The target is a bacterial DUF4160 domain-containing protein: MPTIMRFSTSRLTIYPNEHGLPHFHLEFIDGDRCSVAIETLEILVGEVNPPKKMAEAIKWAVENQALLFAKWEEITR

The starting nanobody, numbered sequentially along its chain, is: QVQLQESGGGLVQAGGSLRLSCAASGFIDDLLSMGWYRQAPGKEREFVAAIFSGGITNYADSVKGRFTISRDNAKNTVYLQMNSLKPEDTAVYYCAALILPGDPYERYWGQGTQVTVSS

Predicted starting complex, target first:
């Protein structure tokens, strides 16, 4: 399973067979989803409303960017 | 709201150095990152470097090894030390800040400072 971390209402996932800028996906229980660049923590694709739902995941991501880069390399090789 | 003030741009010969500064003020309690983007005429704005609250620094490949980002936490100021400058580094450099997602989740920008590298 490519799920890296689960949060109260979302999960953070890195999928195999992805290319381009290193990124992760956030998938919310209400169906919202987006991709986020690991390098900048900006949304690349998708829309999450309201954006503050992302706060828990983004706060974790900023503390774990090194892990996320390592997981990207491992999973997408 | 966050206000960003850049300084340190100018004209420099190829091979030279410049140091850019960006001071952040306003509501900065939830600051995730500060960094620099640049935009050359006729091109899209591109990422240059950022320093994150978690301690990681990231650089675009084109500047890696030549540019160094650092932060003075006491002054909420970041610096971009730009060494071994090349004509292709010519651009307007924008300080950028990212705040923990609220409403909205978007980057704050400074006014920009011109860097011109002559051959």
């Amino acid at each position: 399973m490519p799920t890296i971390m689960r949060f109260s209402t979302s999960r953070l996932t890195i999928y195999p067979n992805e290319h381009g800028l290193p990124h992760f996906h956030l998938e919310f229980i209400d169906g919202d989803r987006c991709s986020v660049a690991i390098e900048t923590l900006e949304i690349l694709v998708g829309e999450v409303n309201p954006p503050k739902k992302m706060a828990e995941a983004i706060k974790w991501a900023v503390e774990n960017q090194a892990l996320l880069f390592a997981k990207w390399e491992e999973i997408t090789r | 709201q966050v206000q960003l003030q850049e300084s340190g741009g100018g004209l420099v010969q190829a091979g030279g150095s410049l140091r850019l500064s960006c001071a952040a003020s306003g509501f900065i309690d939830d600051l995730l990152s500060m960094g620099w983007y640049r935009q050359a005429p006729g091109k899209e704005r591109e990422f240059v470097a950022a320093i994150f609250s978690g301690g990681i620094t990231n650089y675009a490949d084109s500047v890696k090894g030549r540019f160094t980002i650092s932060r003075d936490n006491a002054k909420n100021t970041v610096y971009l030390q730009m060494n071994s400058l090349k004509p292709e580094d010519t651009a307007v450099y924008y300080c950028a800040a990212l705040i923990l997602p609220g409403d909205p989740y978007e980057r704050y920008w400074g006014q920009g400072t011109q860097v011109t590298v002559s051959s």

All structures and outcomes here come from computational prediction, and real binding may differ.

What does I56V do in the nanobody's CDR2?

It is predicted to leave binding about the same. Isoleucine and valine both rest against the target's Q65, so the extra carbon of isoleucine seems to add little. The starting design remains the current lead.

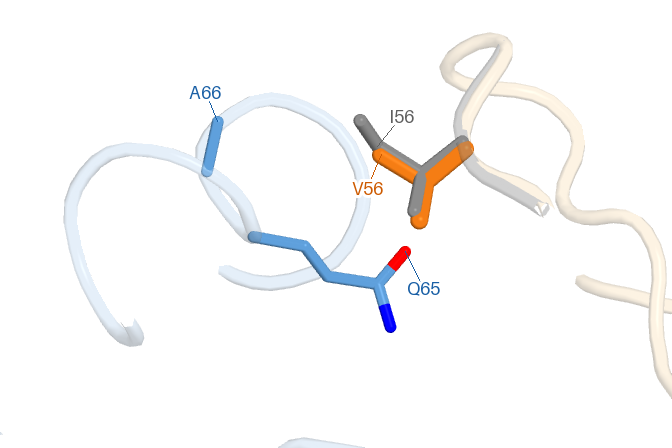
I56V is shown near Q65 and A66, with the old side chain in gray, the new one in orange and the target's residues in blue. Throughout, dashed lines are the polar contacts of just the one model drawn; only those that persist from model to model count as bonds in the text.

How does P101T in CDR3 fare?

This mutation is expected to reduce affinity sharply. The proline lies against M54, A55 and I58 on a target helix, whereas the threonine variant cannot be placed reliably on the target. The ring probably supplies both a nonpolar surface and a restraint on the loop's shape.

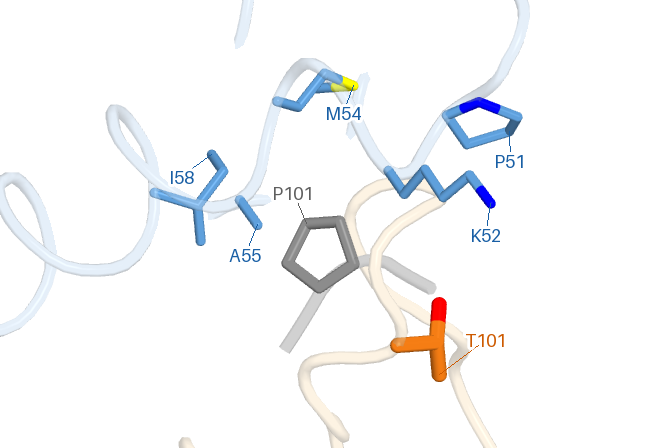
P101T is overlaid on the earlier design's pose, near target residues M54, A55 and I58.

What happens when CDR2 takes G54S?

Binding is predicted to get a boost, and this variant becomes the current lead. Glycine only grazes the target's V62, while serine hydrogen-bonds to its backbone and touches both V62 and E63. That small polar anchor appears to outweigh the loss of contacts between binder I56 and target Q65, and between binder L100 and target A55.

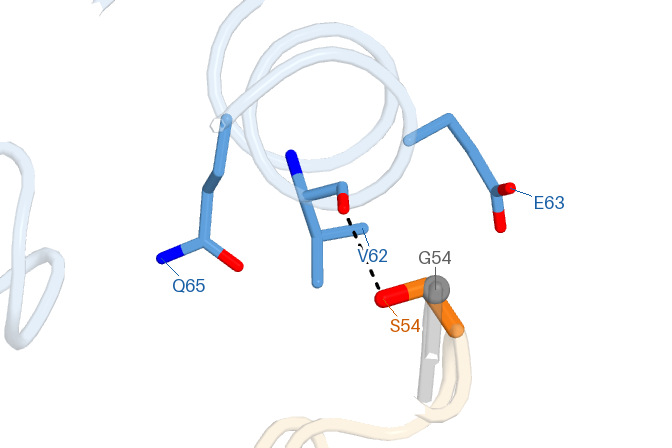
G54S is shown with target residues V62, E63 and Q65.

And S54T at the same position?

It is expected to reduce affinity, so serine stays. Threonine still meets the target's V62 and E63 but lacks the backbone hydrogen bond, and binder L32 loses touch with target I58. The added methyl group may keep the hydroxyl from lining up with its partner.

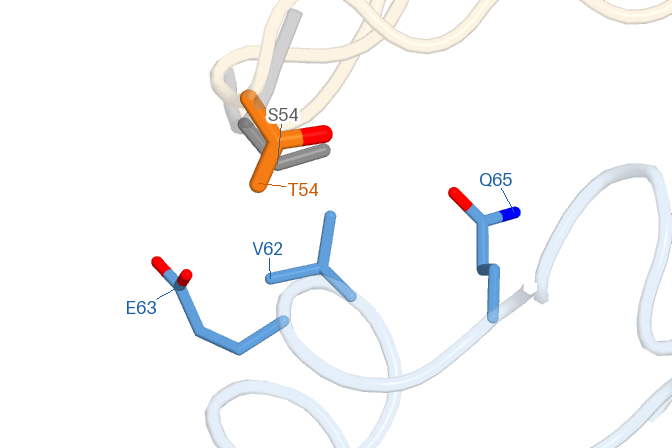
S54T is shown beside target residues V62, E63 and Q65.

What does the neighboring mutation S53K bring?

The prediction is diminished binding. Serine brushes the target's V62, and lysine makes only glancing contact with V62 and E63, with no salt bridge to the glutamate. Elsewhere, binder L100 regains target A55 while binder L32 loses target I58, which suggests that the longer side chain shifts the fit without adding a firm contact of its own.

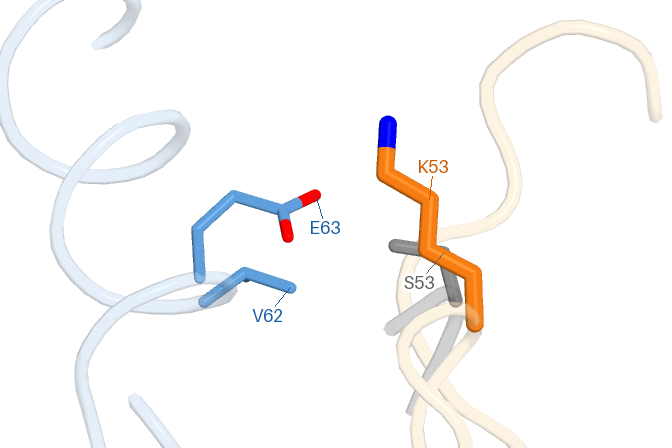
S53K is drawn with target residues V62 and E63.

How does P101I compare with the current lead?

It is predicted to diminish binding. In the current lead the proline sits against the target's A55, but isoleucine finds no lasting contact. Taken with the threonine result, this suggests that the position depends on proline's ring geometry, which hydrophobicity alone cannot replace.

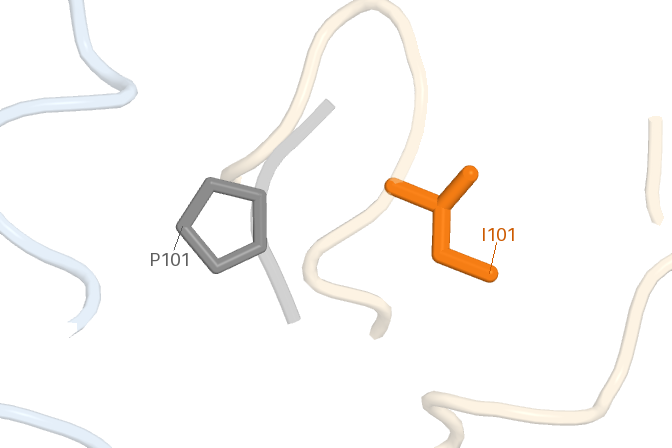
P101I is shown with the old binder overlaid on the new pose and no target residue close enough to draw.

What is the effect of F52R in CDR2?

A large reduction in affinity is expected. Phenylalanine spans E39, T40 and L41 in a target loop and the helical residues V62 and Q65. With arginine, no dependable binding pose emerges. A flexible, charged side chain is probably a poor substitute for a flat ring against the nonpolar L41 and V62.

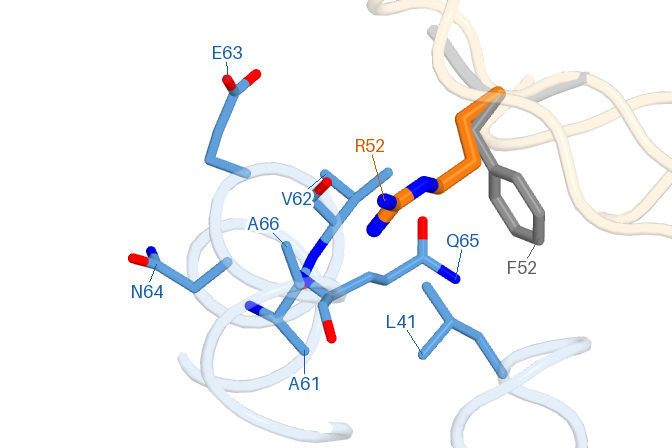
F52R is overlaid on the earlier design's pose, near target residues L41, V62 and Q65.

What follows from Y105L in CDR3?

This trial is predicted to diminish binding. Tyrosine hydrogen-bonds to the backbone of the target's L41 and leans on I43 and M54, whereas leucine merely skims target P51. Binder Y37 gains contact with target E42, but binder L32 and L98 lose target I58 and L41, respectively. Leucine has no hydroxyl and apparently too little reach for this site.

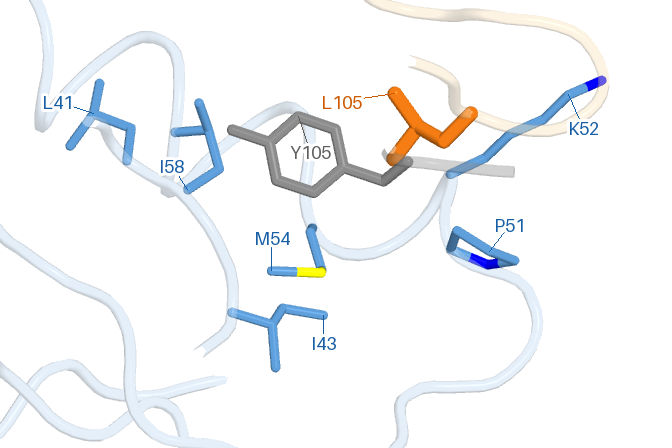
Y105L is shown among target residues L41, I43, P51 and M54.

How does the design respond to N58K in CDR2?

The mutation is expected to reduce affinity greatly. Asparagine hydrogen-bonds to the backbone of the target's E39 and fits against E39 and F69. Although lysine's charge might seem to suit a nearby glutamate, the variant has no trustworthy pose from which to read new contacts.

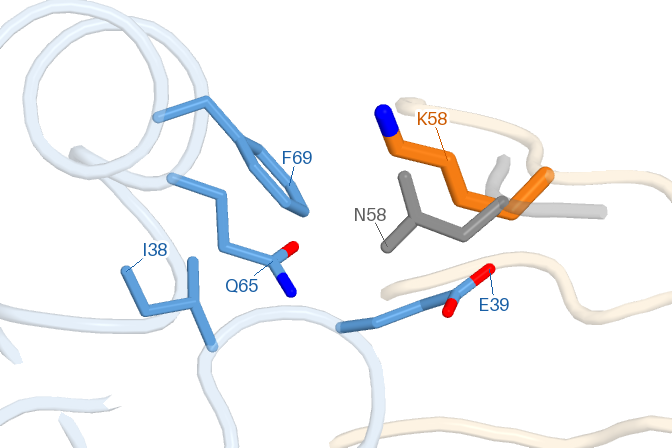
N58K is drawn near target residues E39 and F69.

What about N58L?

Predicted binding is again strongly diminished. Leucine keeps the contacts with the target's E39 and F69, but its side chain cannot form the hydrogen bond, and binder F52 parts from target T40. Since leucine is close to asparagine in size, the polar amide looks like the important feature.

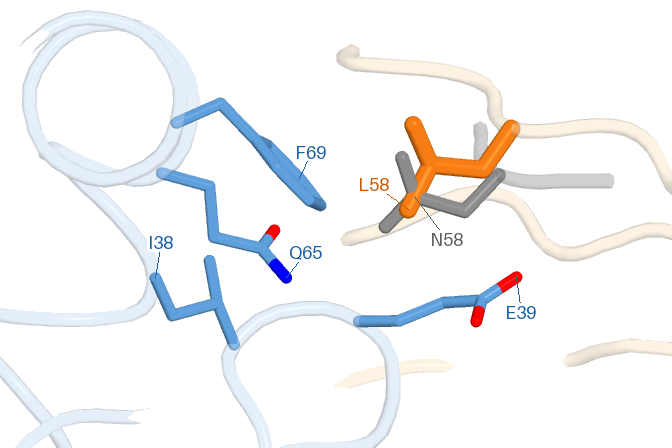
N58L is shown with target residues E39 and F69.

And N58R?

It too is expected to reduce affinity by a wide margin. Arginine lies against the target's E39 and F69 and has hydrogen-bond donors, yet it misses the bond to the backbone. All three replacements point to a need for a donor at just the reach that asparagine provides.

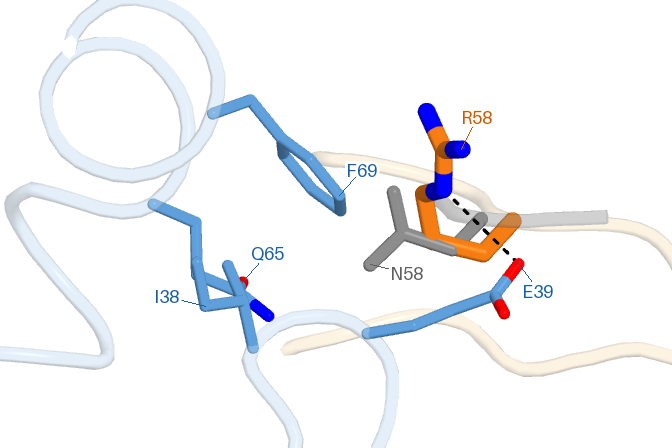
N58R appears beside target residues E39 and F69.

What does S53Y do?

It is predicted to diminish binding. Where serine only brushes the target's V62, tyrosine presses against V62 and E63 and hydrogen-bonds to E63. These added contacts do not explain the outcome, and they show that a richer-looking interface need not be favored.

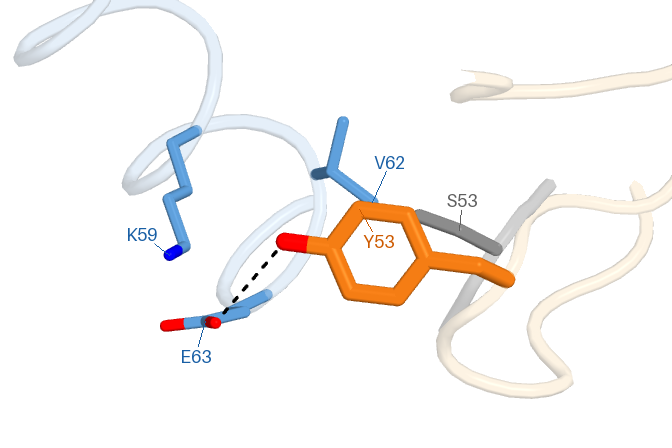
S53Y is shown with target residues K59, V62 and E63.

How does Y105M turn out?

Reduced affinity is expected. Methionine makes only faint contact with the target's L41 and P51, giving up tyrosine's hydrogen bond to the L41 backbone and its fit against I43 and M54. As with leucine, a nonpolar chain seems unable to do the work of the ring and hydroxyl.

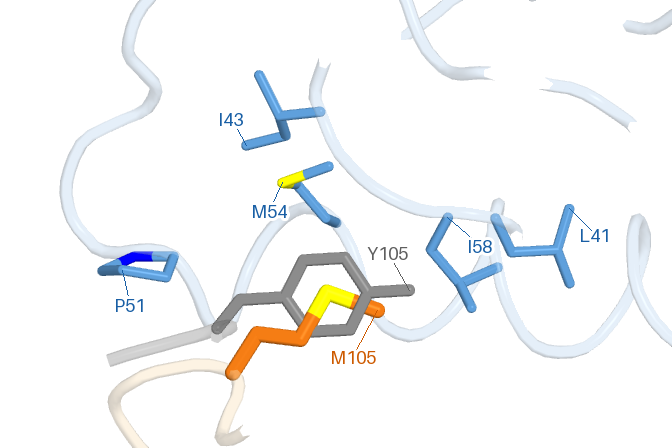
Y105M is drawn among target residues L41, I43, P51 and M54.

What comes of R107L in CDR3?

It is expected to enhance affinity, and it joins G54S in the current lead. Arginine forms a salt bridge with the target's E42 and a hydrogen bond to the backbone of T40, while leucine simply rests against E42. The contacts alone do not account for the gain. One possibility is that arginine's polar bonds fail to repay the cost of immobilizing it and stripping away its water.

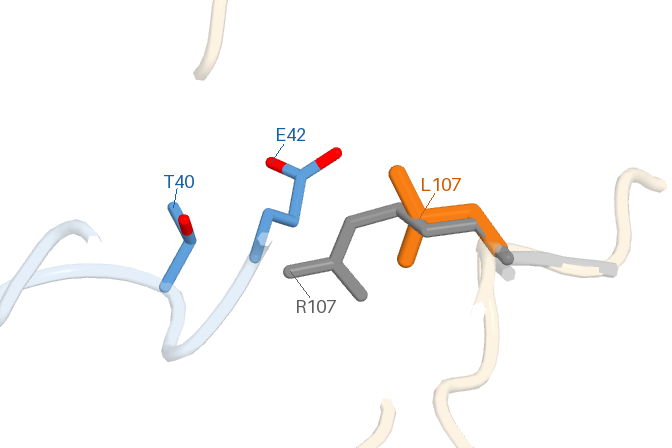
R107L is shown with target residues T40 and E42.

How does Y105H affect this current lead?

The mutation is predicted to diminish binding severely. Histidine keeps contact with the target's I43 but loses M54, I58 and the hydrogen bond to the L41 backbone. Binder L32 also separates from target I58. A smaller aromatic ring apparently cannot span the site, and the backbone bond is missing with every replacement tried here.

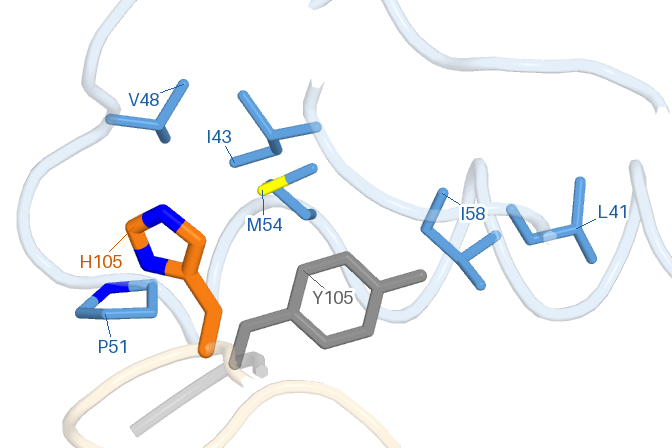
Y105H appears among target residues L41, I43, M54 and I58.

What happens with S53W?

Affinity is expected to be much reduced. Serine's light touch on the target's V62 gives way to a variant with no reliably predicted pose. Lysine, tyrosine and tryptophan all fare worse than serine, suggesting that this part of CDR2 has little tolerance for bulk.

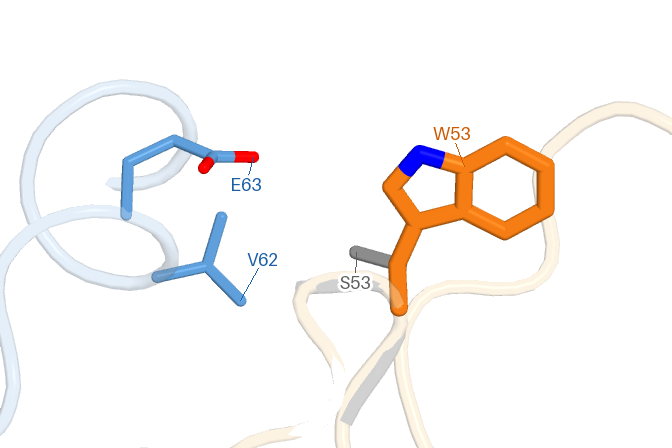
S53W is overlaid on the earlier design's pose, beside target residues V62 and E63.

What does P104A change in CDR3?

It is predicted to boost binding and is carried forward into the current lead. Proline has no persistent target contact, and alanine only grazes the target's P51. Elsewhere, binder G102 gains a backbone-to-backbone hydrogen bond with target K52 and binder Y105 settles against target L41, though binder S54 no longer presses on target V62. The benefit is probably indirect, with the removal of proline letting the loop seat its other residues.

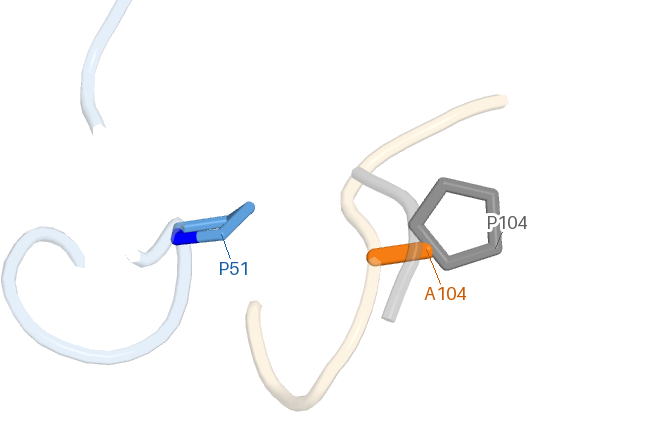
P104A is shown near target residue P51.

How does L107I fare?

It is expected to reduce affinity, so leucine is kept. Both side chains touch the target's E42. With isoleucine, binder D103 gains contact with target A55 and a salt bridge to K59, and binder Y105 gains a hydrogen bond to the backbone of target I43. However, L32 in the binder's CDR1 loses target L41, I58 and V62. Branching closer to the backbone may shift the binder, trading away nonpolar contacts that are worth more than the new ones.

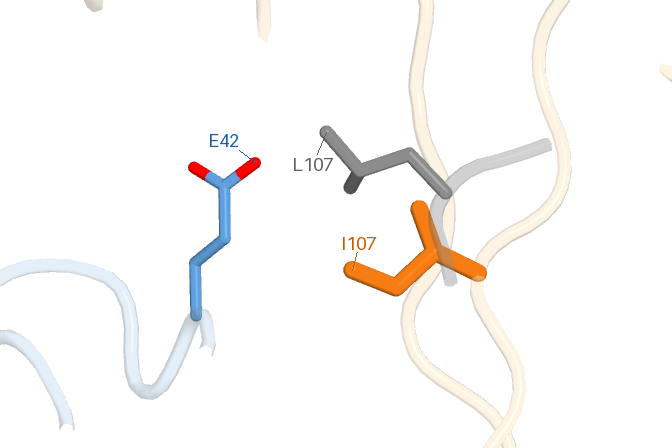
L107I is shown beside target residue E42.

Which design comes out best overall?

G54S/R107L/P104A is expected to enhance affinity greatly over the starting design, and its interface is predicted with confidence. Its sequence is: QVQLQESGGGLVQAGGSLRLSCAASGFIDDLLSMGWYRQAPGKEREFVAAIFSSGITNYADSVKGRFTISRDNAKNTVYLQMNSLKPEDTAVYYCAALILPGDAYELYWGQGTQVTVSS

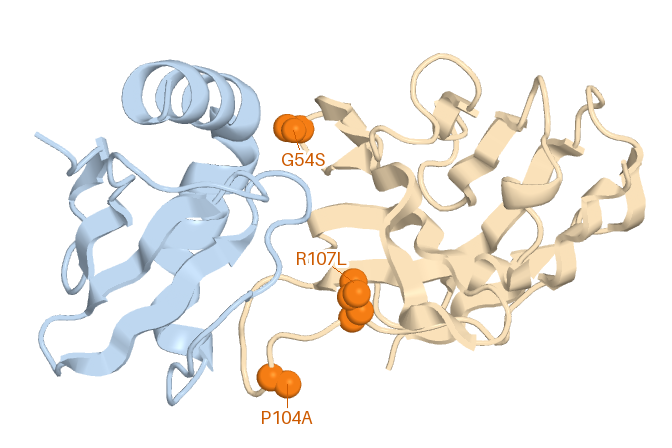
The whole final complex is shown with the target in pale blue, the binder in pale orange and the side chains that differ from the start as orange spheres.

What does this target want from a binder?

The predictions favor nonpolar cover for the target's L41, I43, M54, I58 and V62, supplied by binder L32, F52, L98, P101 and Y105. The trials support keeping an aromatic ring at 52, proline at 101 and tyrosine at 105. They also favor well-placed hydrogen bonds to the target's backbone, from binder S54 to V62, N58 to E39, G102 to K52 and Y105 to L41. In the binder's framework, Y37 bonds to target E42 and F47 lies against target E39 and T40, though neither is varied here.

In CDR3, alanine is preferred over proline at 104, and leucine over arginine or isoleucine at 107. In CDR2, serine is favored at both 53 and 54, while 56 accepts isoleucine or valine in the starting design. The predictions argue against bulk at 53, positive charge at 52 or 58, and substitutions that give up the backbone hydrogen bonds made by 54, 58 or 105 or draw L32 away from the target.